# Tuning a nanobody against a Paenibacillus RimJ/RimL acetyltransferase

The starting design was a 113-residue nanobody (VHH), modelled with all three CDRs and part of its framework against a RimJ/RimL-family protein N-acetyltransferase from Paenibacillus.

Target sequence: MLLSYHPMKIADAEKIVTWKYENEYAMYSFSESNEDIQEMMNGEYFSVLDEMERVVGFICCGESARVPGGTSIGLYQEEGYLDIGLGLDPVLTGQKIGSVFLKQSLAFLQNHFKSSQFRLVVATFNERAIKVYERTGFKRDKEFYSKVHDEDMLFISMKLEMGTPFYSVRKAWV

Starting nanobody: DVQLVESGGGLVQPGGSLRLSCAASESISSFYSLAWYRQGPGEQRELVAVIFFTDYTNYADSVKGRFTISRDNAKNMVYLLMSNLRPEDTAVYYCNRGSSKPWGQGTQVTVSS

A model of the two together, with the target as the first chain:
């Protein structure tokens, strides 16, 4: 499956806000509100299309990928990481495309943002996603609580350092 | 909390140019992104352009090719160079850090013959 990445467009945002995740994953569902569409149009979101130009997912990066509980524990004071968030069409979840989706998303971000250090936050109940992240090379970092619908939920941050280990410091010249 | 102050708006004829400025009270080198938004009369605020700490930029389709976002970390400034202005670009322009609140006063741009 070859994926393409595009700055979020309002038509794609309108589709994504209708996605409904079930059971414990319902916390990832949008509310179909204009505020959710406006968030996706804030410049930090990208739609992910398949070869038939159907929206299969989205990614976000920067402040949109941050979780309030992480801010409270100072997670984001550790600089140099691109904070990322990913969402896959609920219909496609559980079909073993999560690894392909993640790997192509990281390649896009590395190539377009010139970043080789990534950080994400995931609810600890989401063992399947954590396993996919670990297989790709993400390592567990910090656990912390953040509120979801007025209830505390346990999250874990995970970090990935890609690229050339010999040049992870400021070895740039040219 | 960082304060962002917009300036550089004014009255300009169609086809004209303006440069908007956004002054930050703290170093902008630590910000993930800074963006320009605009809000016309009776309209919702919309993204115009964004610049990331990696210098990746993105633009609304309506301004692509006419507007350029840039930043000067040494001066703690973000700029929006607007060229080939159209009446439809008339709006209050706001600088903000992602979609976070609060919003500043903005700077009025009016494109009128």
């Amino acid at each position: 499956m070859l994926l393409s990445y595009h700055p979020m467009k309002i038509a794609d945002a309108e589709k994504i806000v209708t996605w409904k995740y079930e059971n414990e994953y319902a916390m990832y569902s949008f509310s179909e509100s204009n505020e959710d569409i406006q968030e996706m149009m804030n410049g930090e979101y990208f739609s992910v299309l398949d070869e038939m130009e159907r929206v299969v997912g989205f990614i976000c990066c920067g402040e949109s990928a941050r979780v309030p509980g992480g801010t409270s524990i100072g997670l984001y004071q550790e600089e140099g990481y691109l904070d990322i968030g990913l969402g896959l069409d609920p219909v496609l979840t559980g079909q073993k495309i999560g690894s392909v989706f993640l790997k192509q998303s990281l390649a896009f971000l590395q190539n377009h943002f010139k970043s080789s250090q990534f950080r994400l936050v995931v609810a600890t109940f989401n063992e399947r996603a954590i396993k996919v992240y670990e297989r790709t090379g993400f390592k567990r970092d910090k656990e912390f609580y953040s509120k979801v619908h007025d209830e505390d939920m346990l999250f874990i941050s995970m970090k990935l350092e890609m690229g050339t280990p010999f040049y992870s410091v400021r070895k740039a010249w040219v | 909390d960082v304060q962002l102050v917009e300036s550089g708006g004014g009255l300009v004829q169609p086809g004209g140019s303006l440069r908007l400025s956004c002054a930050a009270s703290e170093s902008i080198s630590s910000f993930y992104s800074l963006a320009w938004y605009r809000q016309g009369p009776g309209e919702q605020r919309e993204l115009v352009a964004v610049i990331f700490f990696t210098d990746y930029t993105n633009y609304a389709d309506s301004v692509k090719g006419r507007f350029t976002i840039s930043r000067d970390n040494a001066k703690n400034m973000v700029y929006l160079l607007m060229s080939n202005l159209r009446p439809e670009d008339t709006a209050v322009y706001y600088c903000n850090r992602g979609s976070s609140k609060p919003w500043g006063q903005g700077t009025q741009v009016t494109v009128s013959s």

Every structure and binding outcome here was computed, and none was measured. Residues are numbered sequentially along each chain, not by an antibody scheme.

In CDR1, Y32 lay against target G62, R66, L82 and D83, while S33 hydrogen-bonded to target E44. CDR2 spread F52, F53, T54 and Y56 over a largely nonpolar patch formed by the target's F46, C61, L82, H112 and F113. In CDR3, R97 made a salt bridge with target E63 and S99 touched target N42. The framework lined the edge, with Q44 hydrogen-bonded to target N34 and Q38 and L47 resting on target N42 and G43.

Each variant was compared with the parent sequence, meaning the best design up to that point.

## 1. Y32F and F52Y

With Y32F in CDR1 and F52Y in CDR2, the variant scored far above the starting design. Y32 had hydrogen-bonded to target D83 and the backbone of target Y81. Without the hydroxyl, F32 gave up those bonds and settled against target E44, C61, G62, L82 and F113, a more natural home for a nonpolar ring.

Meanwhile, binder residue 52 left target E44 and C61, stayed on F113 and, as tyrosine, hydrogen-bonded to the backbone of target G43. The rings seemed to share the surface better this way, although neither mutation was tested alone. Both were carried forward.

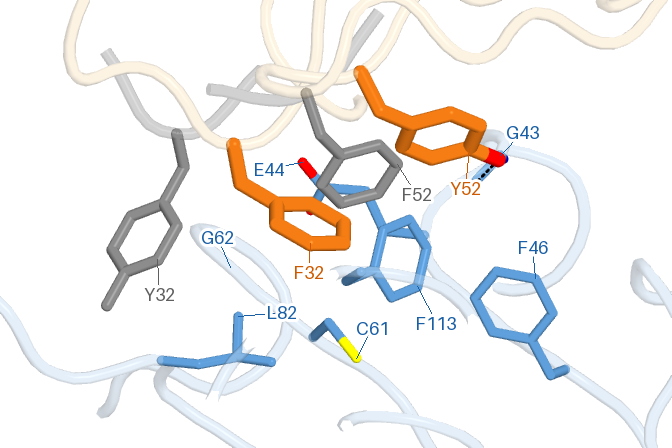
Y32F and F52Y near target G43, E44, C61, L82 and F113, with old side chains in gray, new ones in orange and target residues in blue. In every panel, a dashed line is a polar contact in that particular model; some don't hold up in repeat predictions, and the text doesn't count them.

## 2. G98S

G98S in CDR3 left predicted affinity about where it was. The glycine had only grazed target N42 and E44, whereas serine hydrogen-bonded to E44 and, through its backbone, to N42. Elsewhere, binder Q44 lost its bond to target N34. Surface hydrogen bonds often just replace bonds to water, which may explain the lack of gain. G98 stayed.

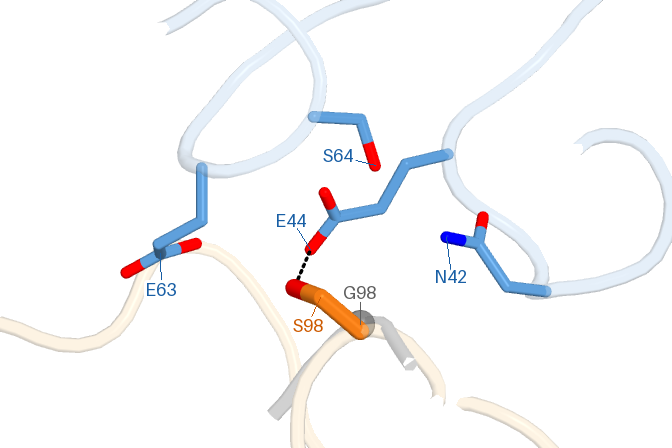
G98S beside target N42, E44, E63 and S64.

## 3. F32S and Y56F

Combining F32S in CDR1 with Y56F in CDR2 gave a variant that scored level with the parent sequence. The pose shifted, and the small S32 touched only target G62 and E63, with a backbone hydrogen bond to the latter. F56 kept the tyrosine's contact with target H112 and added F113.

Binder S29 and S30 picked up hydrogen bonds to target E79 and R66, respectively, while binder Y52 lost its bond to target G43. The new contacts may have made up for the missing ring. Neither mutation was kept.

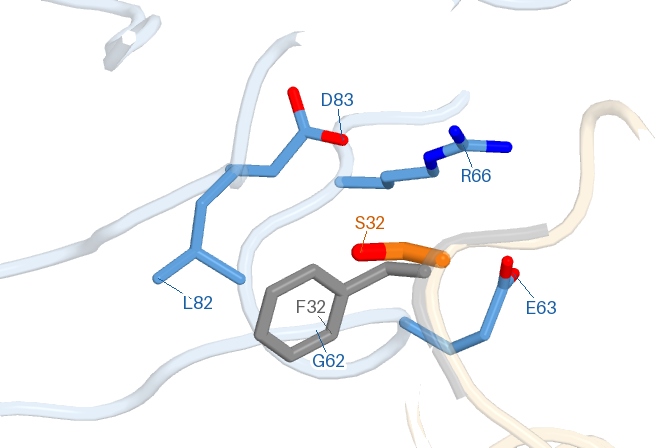
F32S near target G62, E63, R66, L82 and D83, with the old binder laid onto the new pose.

## 4. F32M and Y56D

The F32M and Y56D variant was predicted to bind far worse than the parent sequence. It could not be placed reliably on the target, so there were no new contacts to interpret. Methionine replaced a rigid CDR1 ring with a flexible chain, and aspartate put a charge where a CDR2 ring had rested on target H112. Either could have been costly on this nonpolar patch, and both were dropped.

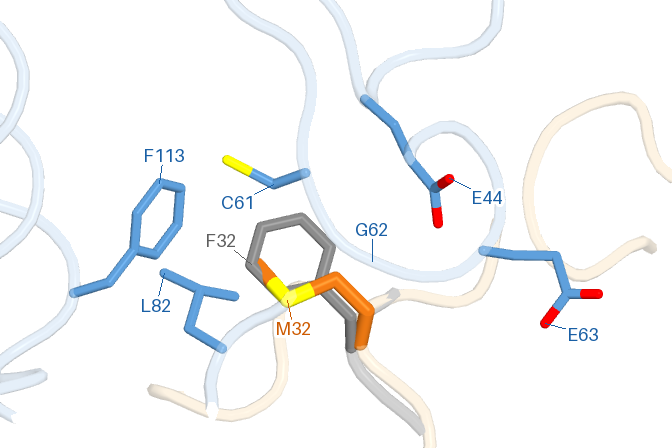
F32M with the variant laid onto the earlier design's pose, near target E44, C61, L82 and F113.

## 5. F32L and S99T

Predicted affinity decreased sharply with F32L in CDR1 and S99T in CDR3. Again, no trustworthy binding mode emerged. Leucine is hydrophobic but lacks the flat face that F32 offered to target C61, L82 and F113. Threonine keeps a hydroxyl, but its extra methyl might have disturbed the hydrogen bond from binder S99 to target N42. The effects could not be separated, and the parent sequence stood.

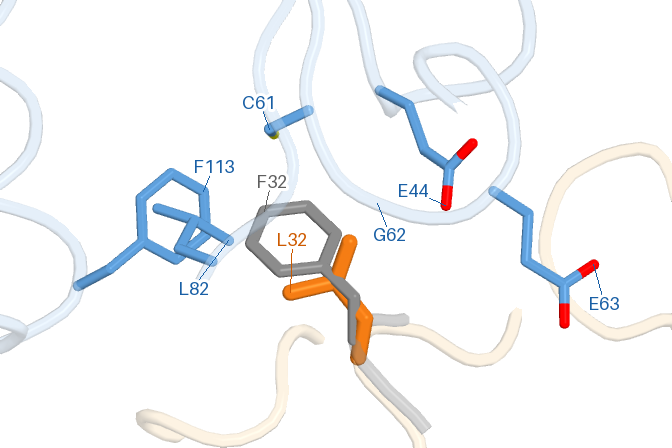
F32L among target E44, C61, G62, L82 and F113.

## 6. T54S

T54S in CDR2 was predicted to boost binding. Threonine and serine both lay against target F113, and the only contact gained was between framework N58 and target P7. Removing the branching methyl may have let the loop settle more comfortably, but the contacts did not clearly explain the gain. S54 joined the parent sequence.

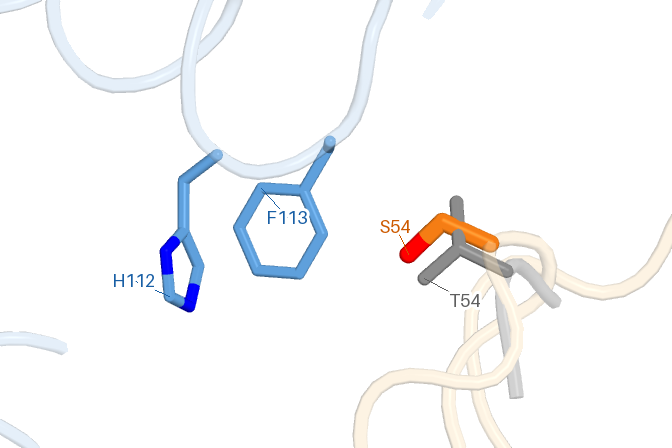
T54S next to target H112 and F113.

## 7. S100G

S100G in CDR3 was inferior by the score. Serine had only brushed target E63, and glycine made no lasting contact. Binder R97 was no longer close to the like-charged target R66, which should have helped if anything. Since the contacts did not account for the loss, added loop flexibility is a plausible guess. The mutation was discarded.

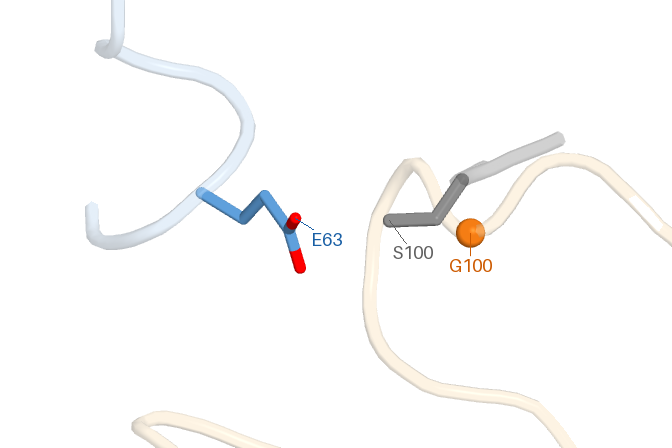
S100G near target E63.

## 8. S100R

S100R, at the same CDR3 position, was predicted to bind about as well as the parent sequence. Unlike the short serine, arginine reached target E44 and E63 to form salt bridges, and it hydrogen-bonded to target S64. Other contacts rearranged: binder Y56 gained target F46, but binder S33 and L47 lost their packing against target E44 and N42, respectively.

A positive charge suits this acidic spot, yet the cost of desolvating and ordering a long side chain may have cancelled the benefit. S100 was retained.

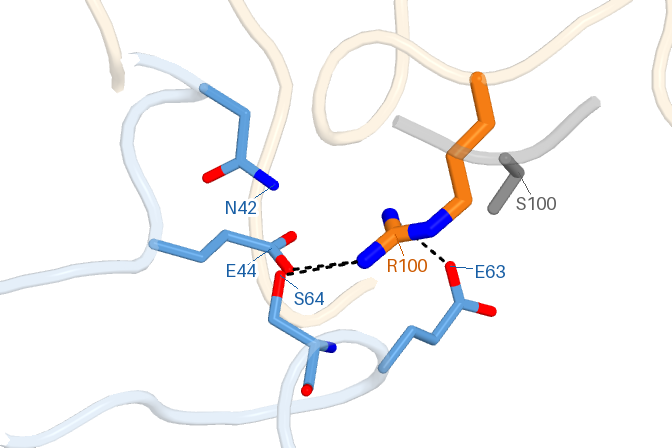
S100R with target N42, E44, E63 and S64.

## 9. R97Q and S99N

Together, the CDR3 mutations R97Q and S99N scored below the parent sequence. Glutamine still lay against target E63 and hydrogen-bonded to both it and target E44, but a neutral amide cannot preserve a salt bridge. N99 lost the serine's hydrogen bond to target N42 and only skimmed that area. Binder Y37 and S54 also stopped packing against target N42 and F113, respectively. Either mutation could have been responsible, and neither was adopted.

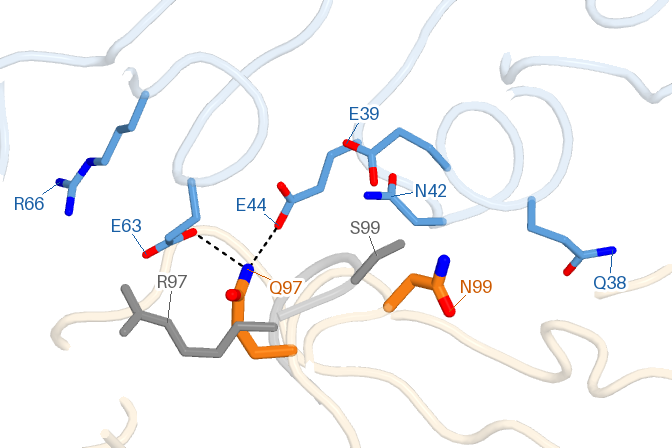
R97Q and S99N near target Q38, E39, N42, E44, E63 and R66.

## 10. R97N

R97N on its own was predicted to diminish binding greatly. Arginine had lain along target E63 and paired with its charge, while the short, neutral asparagine hardly reached target E44 or E63. A new backbone hydrogen bond from binder G98 to target N42 did not compensate. This suggested that binder position 97 needed reach, charge or both, even with target R66 nearby. R97 stayed.

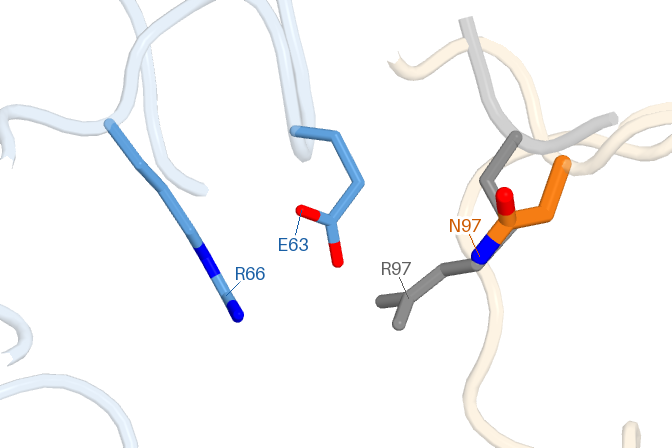
R97N beside target E63 and R66.

## 11. V50Q

The CDR2 mutation V50Q scored far below the parent sequence. Valine had made only glancing contact with target G43, and the variant had no dependable pose to inspect. The valine may have supported neighbouring binder side chains in a space that could not take a longer, polar one. V50 was kept.

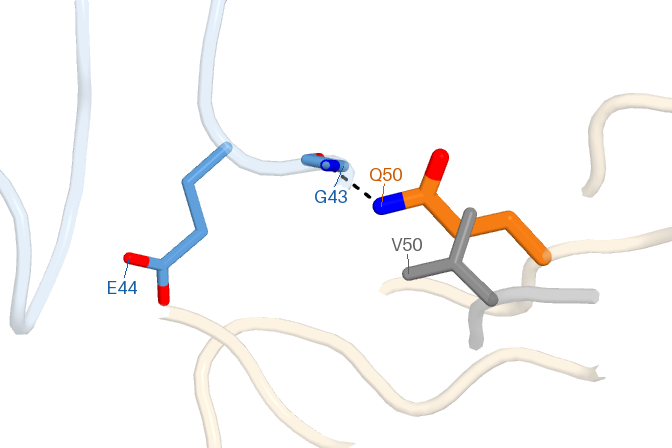
V50Q near target G43 and E44.

## 12. S33A

Predicted affinity decreased with S33A in CDR1. Serine had nestled against target E44 and hydrogen-bonded to it, whereas alanine scarcely touched it. Binder F32 gained a contact with target F46, but that was not enough. A hydroxyl is a good partner for a carboxylate, and its removal was the likely cause. The parent sequence kept S33.

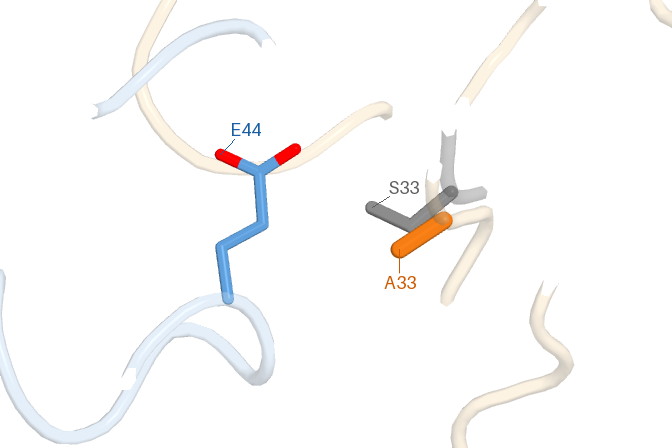
S33A next to target E44.

## 13. F53W

F53W in CDR2 was superior by the score. Phenylalanine had leaned on target F113. Tryptophan held that contact, extended to target L82 and hydrogen-bonded to the F113 backbone. An indole offers both a broader nonpolar face and an NH donor, which probably suited a hydrophobic patch with an accessible backbone carbonyl. W53 was carried forward.

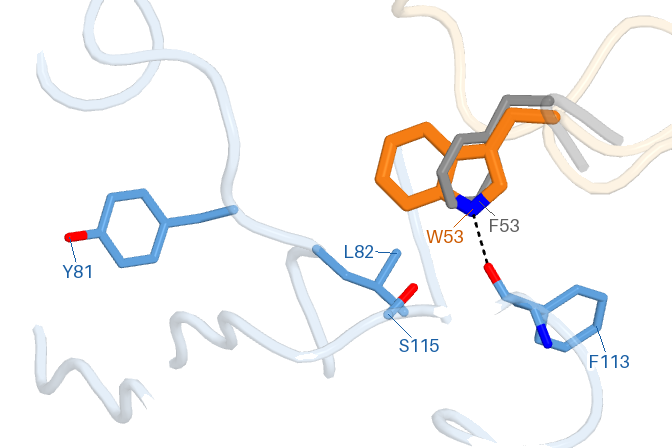
F53W among target Y81, L82, F113 and S115.

## 14. Y52W

Y52W, also in CDR2, was predicted to bind far worse than the parent sequence. Tyrosine had hydrogen-bonded to the backbone of target G43 while touching target F46 and F113. Tryptophan lost that bond and lay on target E44, C61 and F113, exactly the contacts that binder F32 now lost. The larger ring apparently competed with its neighbour for the same surface, and it was not kept.

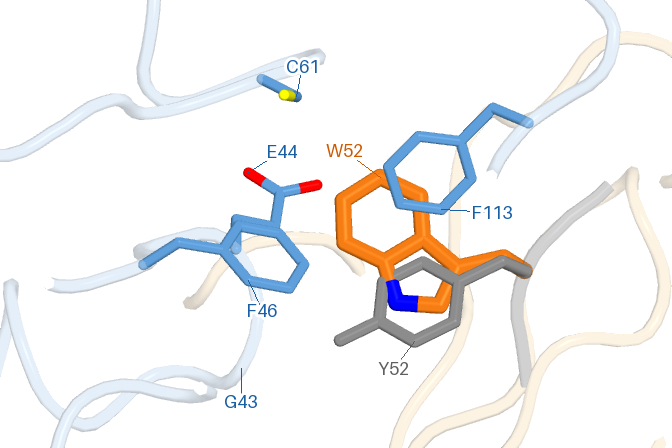
Y52W with target G43, E44, F46, C61 and F113.

## 15. F32Y and Y56D

Pairing F32Y in CDR1 with Y56D in CDR2 gave a variant far inferior by the score. No reliable complex was predicted. The reversion returned a hydroxyl to a ring that sat against target C61, L82 and F113, and aspartate again replaced the ring on target H112. Both variants containing Y56D fared badly, which cast suspicion on it, but each also changed binder position 32. The parent sequence was unchanged.

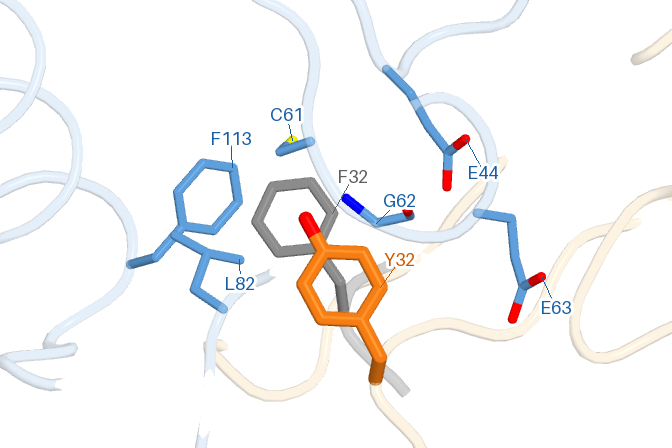
F32Y near target E44, C61, G62, L82 and F113.

## 16. Y56W

Y56W in CDR2 made no clear difference to predicted affinity. Tyrosine had rested on target H112 alone, while tryptophan also covered target F46, F108 and F113. The contacts did not reveal why this wider footprint brought no benefit. Y56 remained.

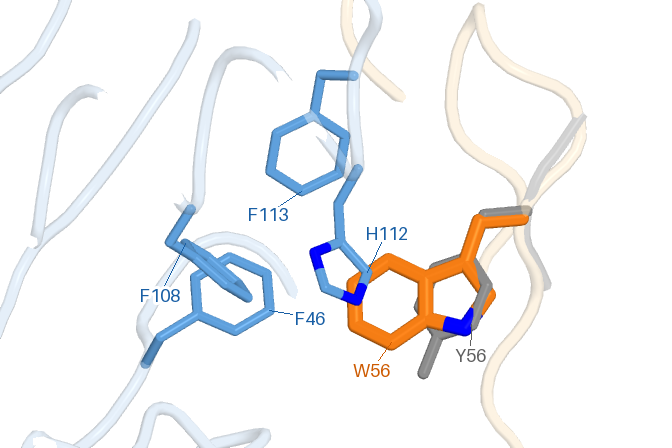
Y56W against target F46, F108, H112 and F113.

## The final design

The best design was variant 13, which carried Y32F, F52Y, F53W and T54S. It scored far above the starting nanobody, and its interface was predicted with confidence.

Final sequence: DVQLVESGGGLVQPGGSLRLSCAASESISSFFSLAWYRQGPGEQRELVAVIYWSDYTNYADSVKGRFTISRDNAKNMVYLLMSNLRPEDTAVYYCNRGSSKPWGQGTQVTVSS

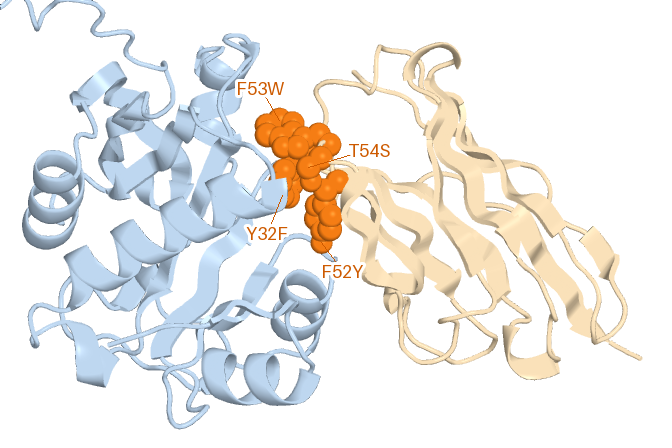
The whole final complex, with the target in pale blue, the binder in pale orange and the side chains that differ from the start as orange spheres.

## What this target wants from a binder

The predictions favored a fitted aromatic cluster over target C61, L82 and F113. In the best arrangement, binder F32 lay across that patch, Y52 bonded to the backbone of target G43, and W53 combined packing with a bond to the backbone of target F113. Serine was preferred to threonine at binder position 54, and position 56 accepted tyrosine or tryptophan. Losing the ring at position 32 was tolerated only with serine, alongside Y56F and a shifted pose.

Around that cluster, the predictions favored a hydroxyl at binder position 33 for target E44 and a long, positive side chain at position 97 for target E63. Binder Y37, Q44, L47 and S99 completed the rim along target N34, Q38, E39 and N42, though none was tested alone.

The binder changes to avoid were tryptophan at 52, glutamine at 50, asparagine at 97, alanine at 33 and glycine at 100, with aspartate at 56 also suspect. Extra contacts alone were a poor guide, since G98S, S100R and Y56W all added some without raising predicted affinity.